Biochemist: The target is a GCN5-related N-acetyltransferase from the Parcubacteria group.

Target sequence: MGKKKDTSLSFAIVLREGDEMIGVTSTRNIDHRQGTAVGGILIGRKDLWGTGVGTEATMLSLYYAFTTLNLRKVCSSVYAFNERSIAYQKKCGFREEGRLIRQHRHEFDWVDEILLAVFAEDFQPLWEKFAKDLPE

Starting minibinder: MRLRRDDADLLADILSSIFGGFMTGGDPYPDPNFENAEVKAGLRELSEAALEFVLRLLRAQRPRLRNAETRRSQRELIEFIEELIEEKRRRR

The predicted pose of the binder on its target:
């Protein structure tokens, strides 16, 4: 019987200046027949939010998904109030595909879930621009 | 920054279990009354760096938790992780 781990792949996000782990990327529910997966990224240092770290981690994770895993589409979910996450995902080529009304309890409130996705062909030109600024 | 494999698969599974799934860029939210021997076994296998990361997440959200049951569950998990970190440091 196969393990559920065979359908997911994750990376620790680490600052170059030292070994501090600041986040995790996850690519889950990998389906090679459909060429799809569900991505997730968590940046655990609030002082790094809004500094471009989320965008960079997302771009690296998507590059891996589209090239090494040969996927065609990566999906993501986000709470509707998380405007920062929605913004940086859109910079990486994600587009809204749906909204689930009052889908989750968050503390004492009901919150909407935004469904996002990005396709390999829409990602490719964004990667080319992004990669020009990477260290060789 | 860079991406590293280390124990990231195990860490992501554990975070998903503790927080009832995790969404991109969102604050994680502990599942109230979470008690799971499988999660505790997984935590024991994490590196010290991964345990410190989980601990930092739990501590950062504590002041904002409004639900007493969730606060209790989180406190118990924090204490468990603190004990694991001490244990690993003694074995160095």
């Amino acid at each position: 019987m196969g393990k559920k781990k065979d359908t997911s792949l994750s990376f620790a996000i680490v600052l170059r200046e030292g070994d501090e782990m600041i986040g995790v990327t996850s690519t889950r529910n990998i389906d090679h027949r459909q060429g799809t997966a569900v991505g997730g990224i968590l940046i655990g240092r609030k002082d790094l939010w809004g500094t471009g770290v989320g965008t960079e981690a997302t771009m690296l994770s998507l590059y891996y998904a589209f090239t090494t895993l040969n996927l065609r589409k990566v999906c993501s979910s986000v709470y509707a109030f998380n405007e920062r996450s929605i913004a940086y995902q859109k910079k990486c080529g994600f587009r809204e595909e749906g909204r689930l009304i009052r889908q989750h309890r968050h503390e004492f409130d009901w919150v909407d879930e935004i469904l996002l996705a990005v396709f390999a062909e829409d990602f490719q030109p964004l990667w080319e621009k992004f990669a020009k600024d990477l260290p060789e | 920054m860079r991406l590293r494999r280390d124990d990231a698969d195990l860490l992501a599974d554990i975070l998903s279990s503790i927080f009832g799934g995790f969404m991109t860029g969102g604050d994680p939210y502990p599942d109230p009354n979470f008690e799971n021997a499988e999660v505790k076994a997984g935590l024991r296998e994490l590196s010290e760096a991964a345990l410190e990361f989980v601990l930092r997440l739990l501590r950062a959200q504590r002041p904002r938790l409004r639900n007493a049951e969730t606060r209790r569950s989180q406190r118990e998990l924090i204490e468990f992780i603190e004990e694991l970190i001490e244990e690993k440091r003694r074995r160095r």

Structural biologist: All structures and outcomes here come from prediction, not from measured binding.

Biochemist: How do the binder substitutions R2Y and A50S fare?

Structural biologist: They give a predicted gain and become the reference. On the binder's strand, Y2 keeps the backbone pairing with target V14, trades a salt bridge to target D19 for a hydrogen bond, and adds contact with target R16. Position 50 only grazes target M21 either way, so the ring probably matters more.

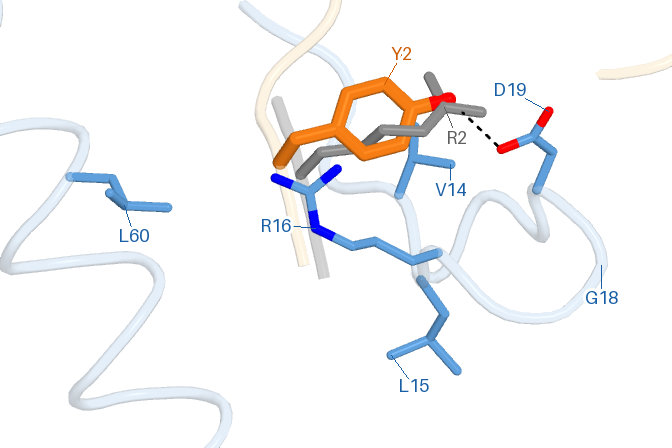
R2Y near target V14, R16 and D19, with the old side chain gray, the new orange and the target blue. Here and below, any dashes link polar atoms that lie close in one sampled model; only those that persist from model to model count as bonds in the text.

Biochemist: What about L3N, R4M and P28F?

Structural biologist: A large predicted loss. N3 gives up leucine's contacts with target F11, I13 and L60, and position 4 loses its backbone pairing with target A12, although loop residue F28 reaches target Y79. Polar asparagine probably suits that hydrophobic patch poorly.

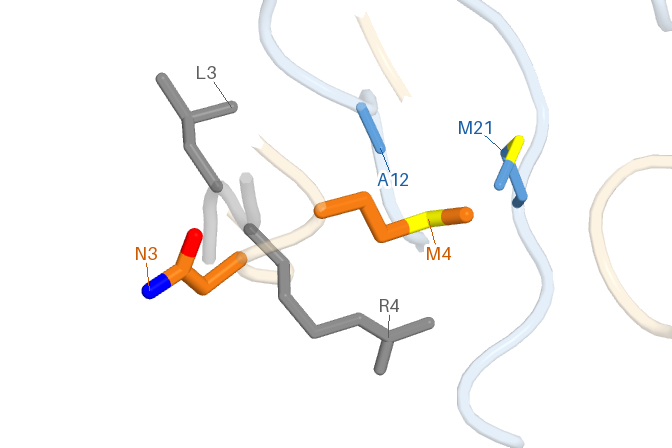
R4M and L3N near target A12 and M21, with the old binder overlaid on the new pose.

Biochemist: And F22L, S50A and F53Q?

Structural biologist: The calculation disfavors them. Loop residue 22 leaves target V24, S26, G40 and L42 for S77 and Y79. In helix 3, Q53 hydrogen-bonds to the target backbone but covers less surface than phenylalanine. Either change could be responsible, while position 50 stays peripheral.

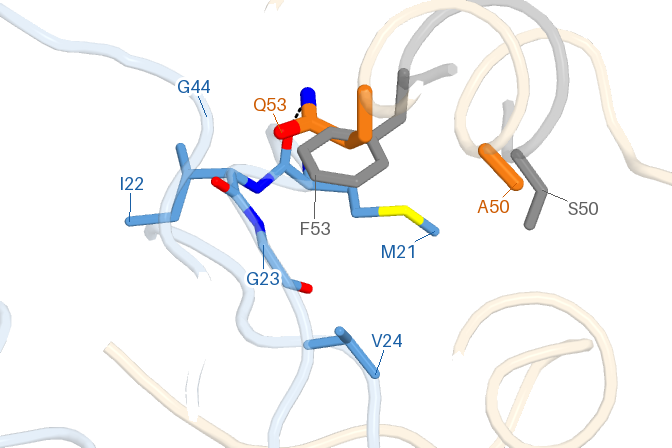
F53Q and S50A near target M21, I22, G23 and G44.

Biochemist: What comes of L3I, D13R and L57M?

Structural biologist: A predicted loss, which the contacts don't readily explain. I3 keeps leucine's partners, R13 has no stable target contact, and residue 57 shifts from target G44 to L42. Binder M1 does lose target L60.

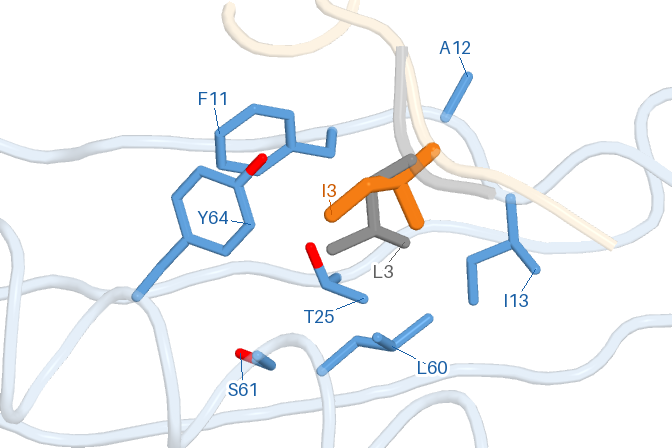
L3I near target F11, I13 and L60.

Biochemist: How about R4Y, L11I and P30W?

Structural biologist: They are strongly disfavored. Y4 keeps the pairing with target A12 but loses V14, I11 adds target M21, and W30 only brushes the target. Binder M1 also loses its hydrogen bond to target E56, suggesting a disturbed N-terminal segment.

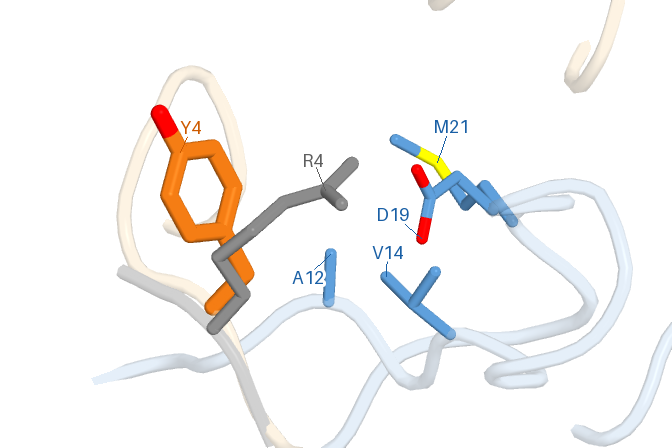
R4Y near target A12 and V14.

Biochemist: And R56N with L57V, in helix 3?

Structural biologist: The prediction is essentially unchanged, so the reference stands. N56 drops a hydrogen bond to the backbone of target M21, and residue 57 moves from target G44 to L42. That bond looks dispensable.

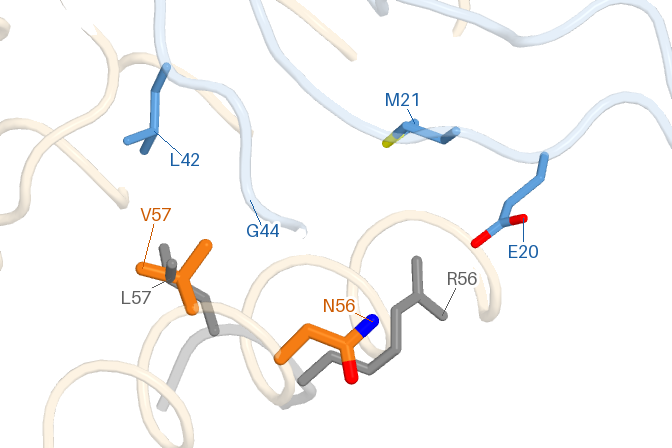
L57V and R56N near target M21, L42 and G44.

Biochemist: What do R5E and A8V do?

Structural biologist: They bring a predicted loss. Just past the strand, E5 retains target F11 but loses L9 and the hydrogen bond to the S10 backbone. Glutamate's carboxylate cannot donate that bond, which may contribute. V8 keeps alanine's partners.

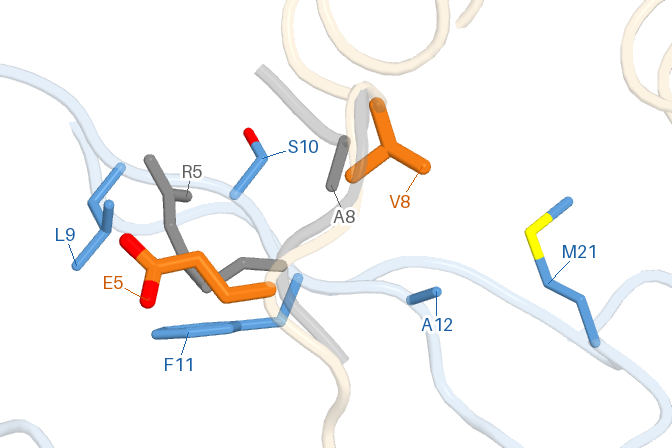
A8V and R5E near target L9, S10 and F11.

Biochemist: What about R4M, G25E and A49W?

Structural biologist: This round comes out about even and isn't kept. M4 still pairs with target A12, E25 swaps a backbone bond with target I41 for contact with W49, and the binder's W49 lies against target V14 and M21. Gains and losses may cancel.

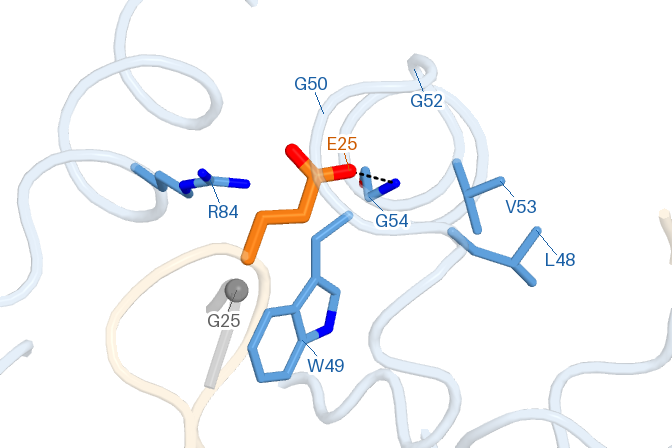
G25E near target W49, with the old binder overlaid on the new pose.

Biochemist: And R56V with A60P?

Structural biologist: No appreciable predicted change, so the reference stays. The hydrogen bond to target M21 again disappears, and residue 60 loses only a glancing contact with target K46. Proline often disrupts helices, but no net cost shows here.

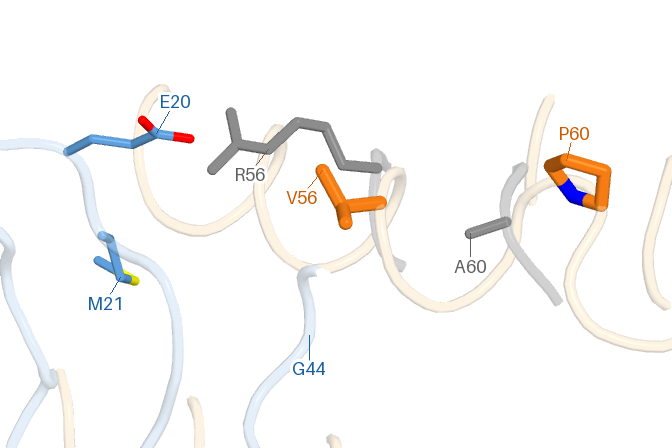
R56V and A60P near target E20, M21 and G44.

Biochemist: How do R4K, D9W and R66K fare?

Structural biologist: They are disfavored by the calculation. K4 preserves arginine's contacts, while W9 and K66 exchange hydrogen bonds to the backbones of target S10 and E107 for packing elsewhere. The E107 bond also vanishes in neutral rounds, making D9W the likelier cause.

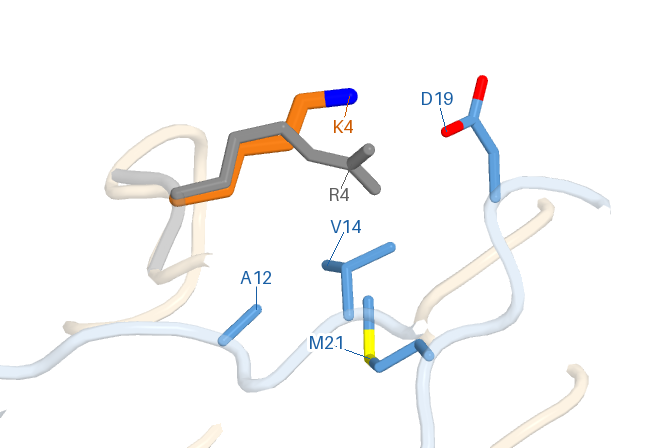
R4K near target A12 and V14.

Biochemist: What happens with M1G, R5E and A49E?

Structural biologist: The predicted loss is large. Glycine surrenders methionine's contacts with target I13, L15, V53, E56, A57 and L60, gaining a backbone bond to R16. E5 again loses target S10, while E49 meets target M21. Emptying that mostly hydrophobic site probably adds to the cost.

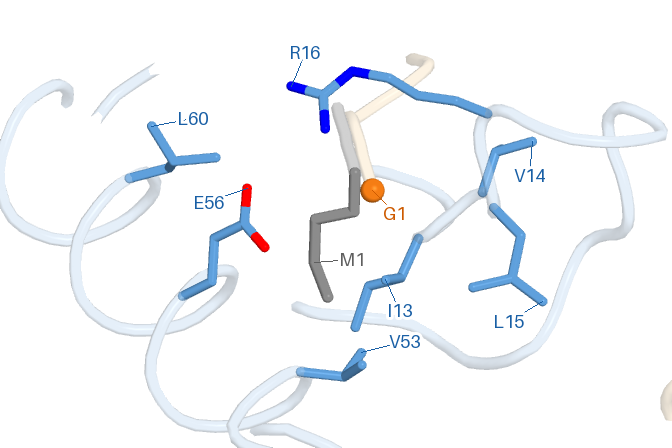
M1G near target I13, L15, V53, E56 and L60.

Biochemist: And M1F, R4Y and R56N?

Structural biologist: The calculation strongly disfavors them. F1 retains most of methionine's partners but loses target V53 and the hydrogen bond to E56, while Y4 again loses target V14. R56N appears in a neutral round, so I suspect one or both rings.

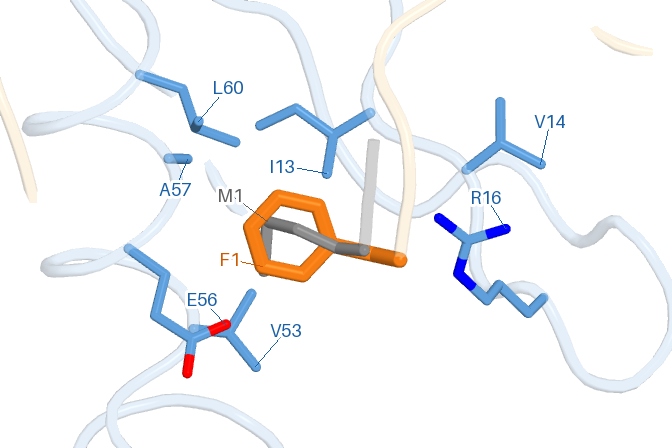
M1F near target I13, V53, E56 and L60.

Biochemist: What about G21P, F22I, M23G and A60R?

Structural biologist: They are favored, and make the new reference. I22 keeps target S26 and adds I41, though it touches less than phenylalanine did. G23 sheds methionine's packing against target V78, Y79, H104 and E113, and P21 and R60 only skim the surface. The contacts don't explain the gain; proline and glycine may allow a more comfortable loop shape.

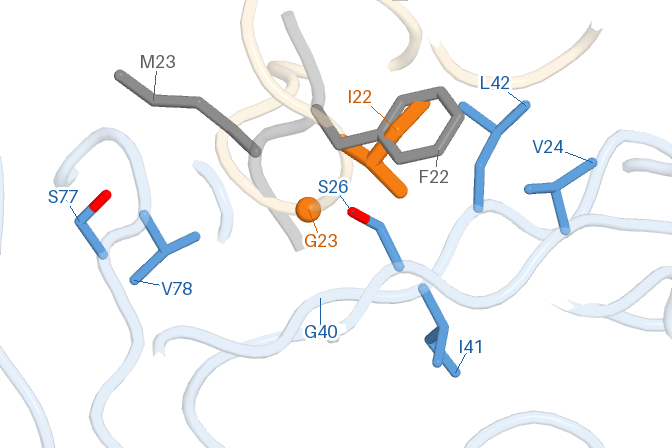
F22I and M23G near target S26, I41 and V78.

Biochemist: How do Y2F, R5K, A8G and R62K compare with that?

Structural biologist: They give a predicted loss. Without the hydroxyl, F2 loses the hydrogen bond to target D19. K5 lacks the bond to target S10 here, and G8 hardly reaches target S10 and F11. Any of these could matter, whereas residue 62 stays off the interface.

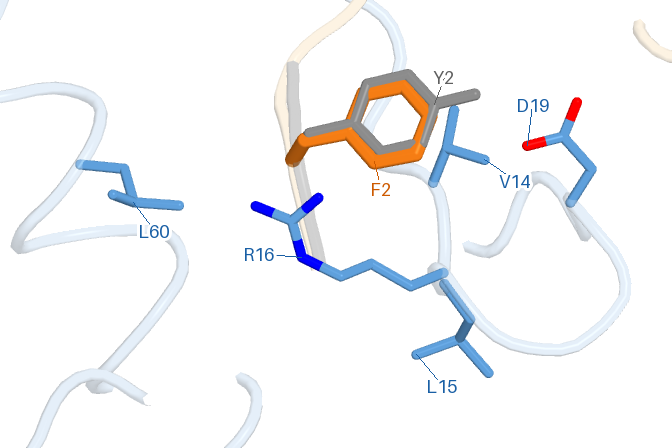
Y2F near target V14, R16 and D19.

Biochemist: And Y2F with A12Q, P30Y and F53Y?

Structural biologist: That set is heavily disfavored. F2 again misses target D19, Y30 loses target Y79, and binder I22 leaves target S26 and I41. Q12 now touches target V24 and S26, and Y53 hydrogen-bonds to the backbone of target L42, so these larger residues may displace the loop.

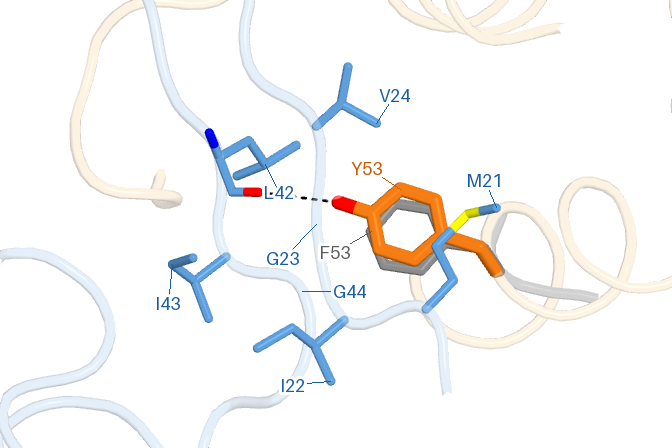
F53Y near target M21, V24, L42 and G44.

Biochemist: What do I14V and T24L do?

Structural biologist: The prediction stays about level, and neither is kept. Loop residue L24 maintains the backbone pairing with target Y79 and adds packing against V78, Y79 and E113, while position 14 has no lasting contact. More contact here brings no evident benefit.

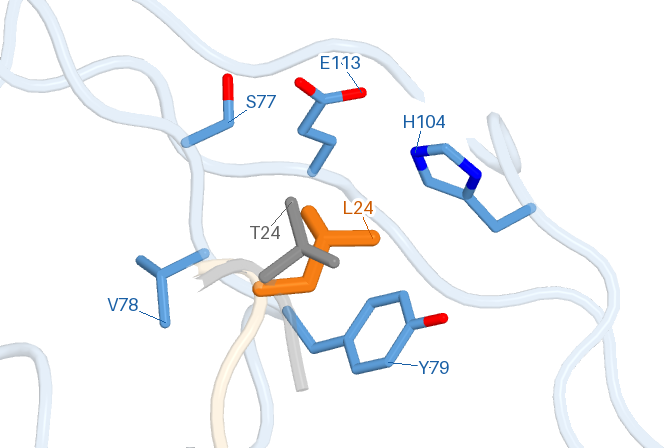
T24L near target S77, V78, Y79 and E113.

Biochemist: How about R5K, Y29F and A49Q?

Structural biologist: A predicted gain, and all are carried forward. K5 loses target L9 but keeps F11 and, this time, the S10 hydrogen bond. F29 rests against target L42 as tyrosine did. Q49 and binder L11 both settle against target M21, and covering that hydrophobic side chain may help, though no substitution is isolated.

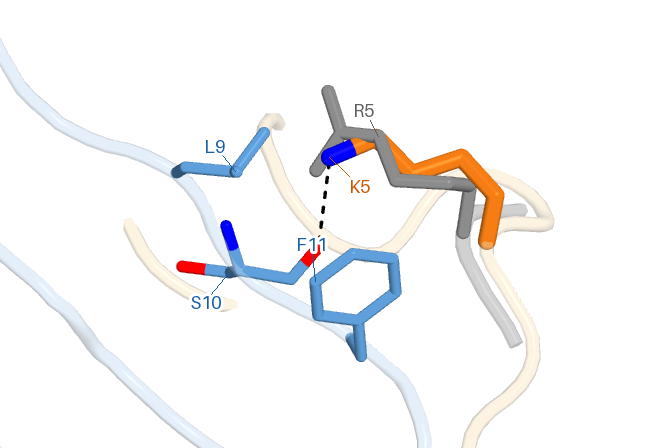
R5K near target L9, S10 and F11.

Biochemist: Which design comes out best overall?

Structural biologist: That one, with a large predicted gain over the start and a confidently modelled interface. It carries R2Y, R5K, G21P, F22I, M23G, Y29F, A49Q, A50S and A60R.

Final sequence: MYLRKDDADLLADILSSIFGPIGTGGDPFPDPNFENAEVKAGLRELSEQSLEFVLRLLRRQRPRLRNAETRRSQRELIEFIEELIEEKRRRR

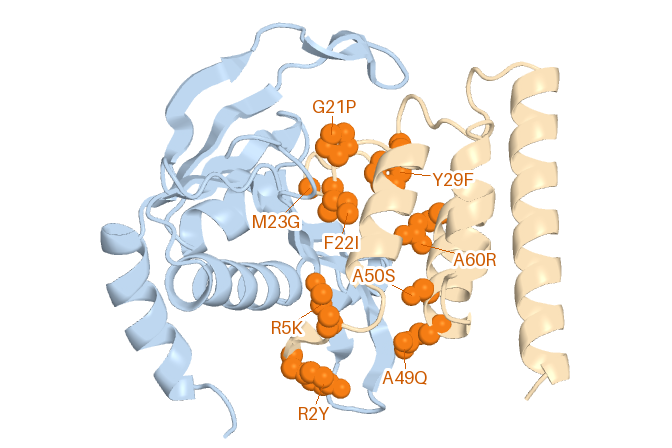
The final complex, with the target pale blue, the binder pale orange and the substituted side chains as orange spheres.

Biochemist: So what does this target want from a binder?

Structural biologist: The predictions favor an N-terminal strand paired with target A12 and V14, with M1 and L3 covering the hydrophobic surface around target I13 and L60. They favor tyrosine at position 2, its hydroxyl reaching target D19, and arginine or lysine at 5, which joins D9 in bonding to the backbone of target S10.

Further along, they favor hydrophobic I22 and F29 against target L42, in a loop containing P21 and G23, and L11, Q49 and F53 around target M21. Positions 56 and 60 appear tolerant.

Because the substitutions come in groups, individual preferences remain inferences. The calculation disfavors designs with glycine or phenylalanine at binder position 1, phenylalanine at 2, asparagine or isoleucine at 3, tyrosine at 4, glutamate at 5, tryptophan at 9, or glutamine or tyrosine at 53.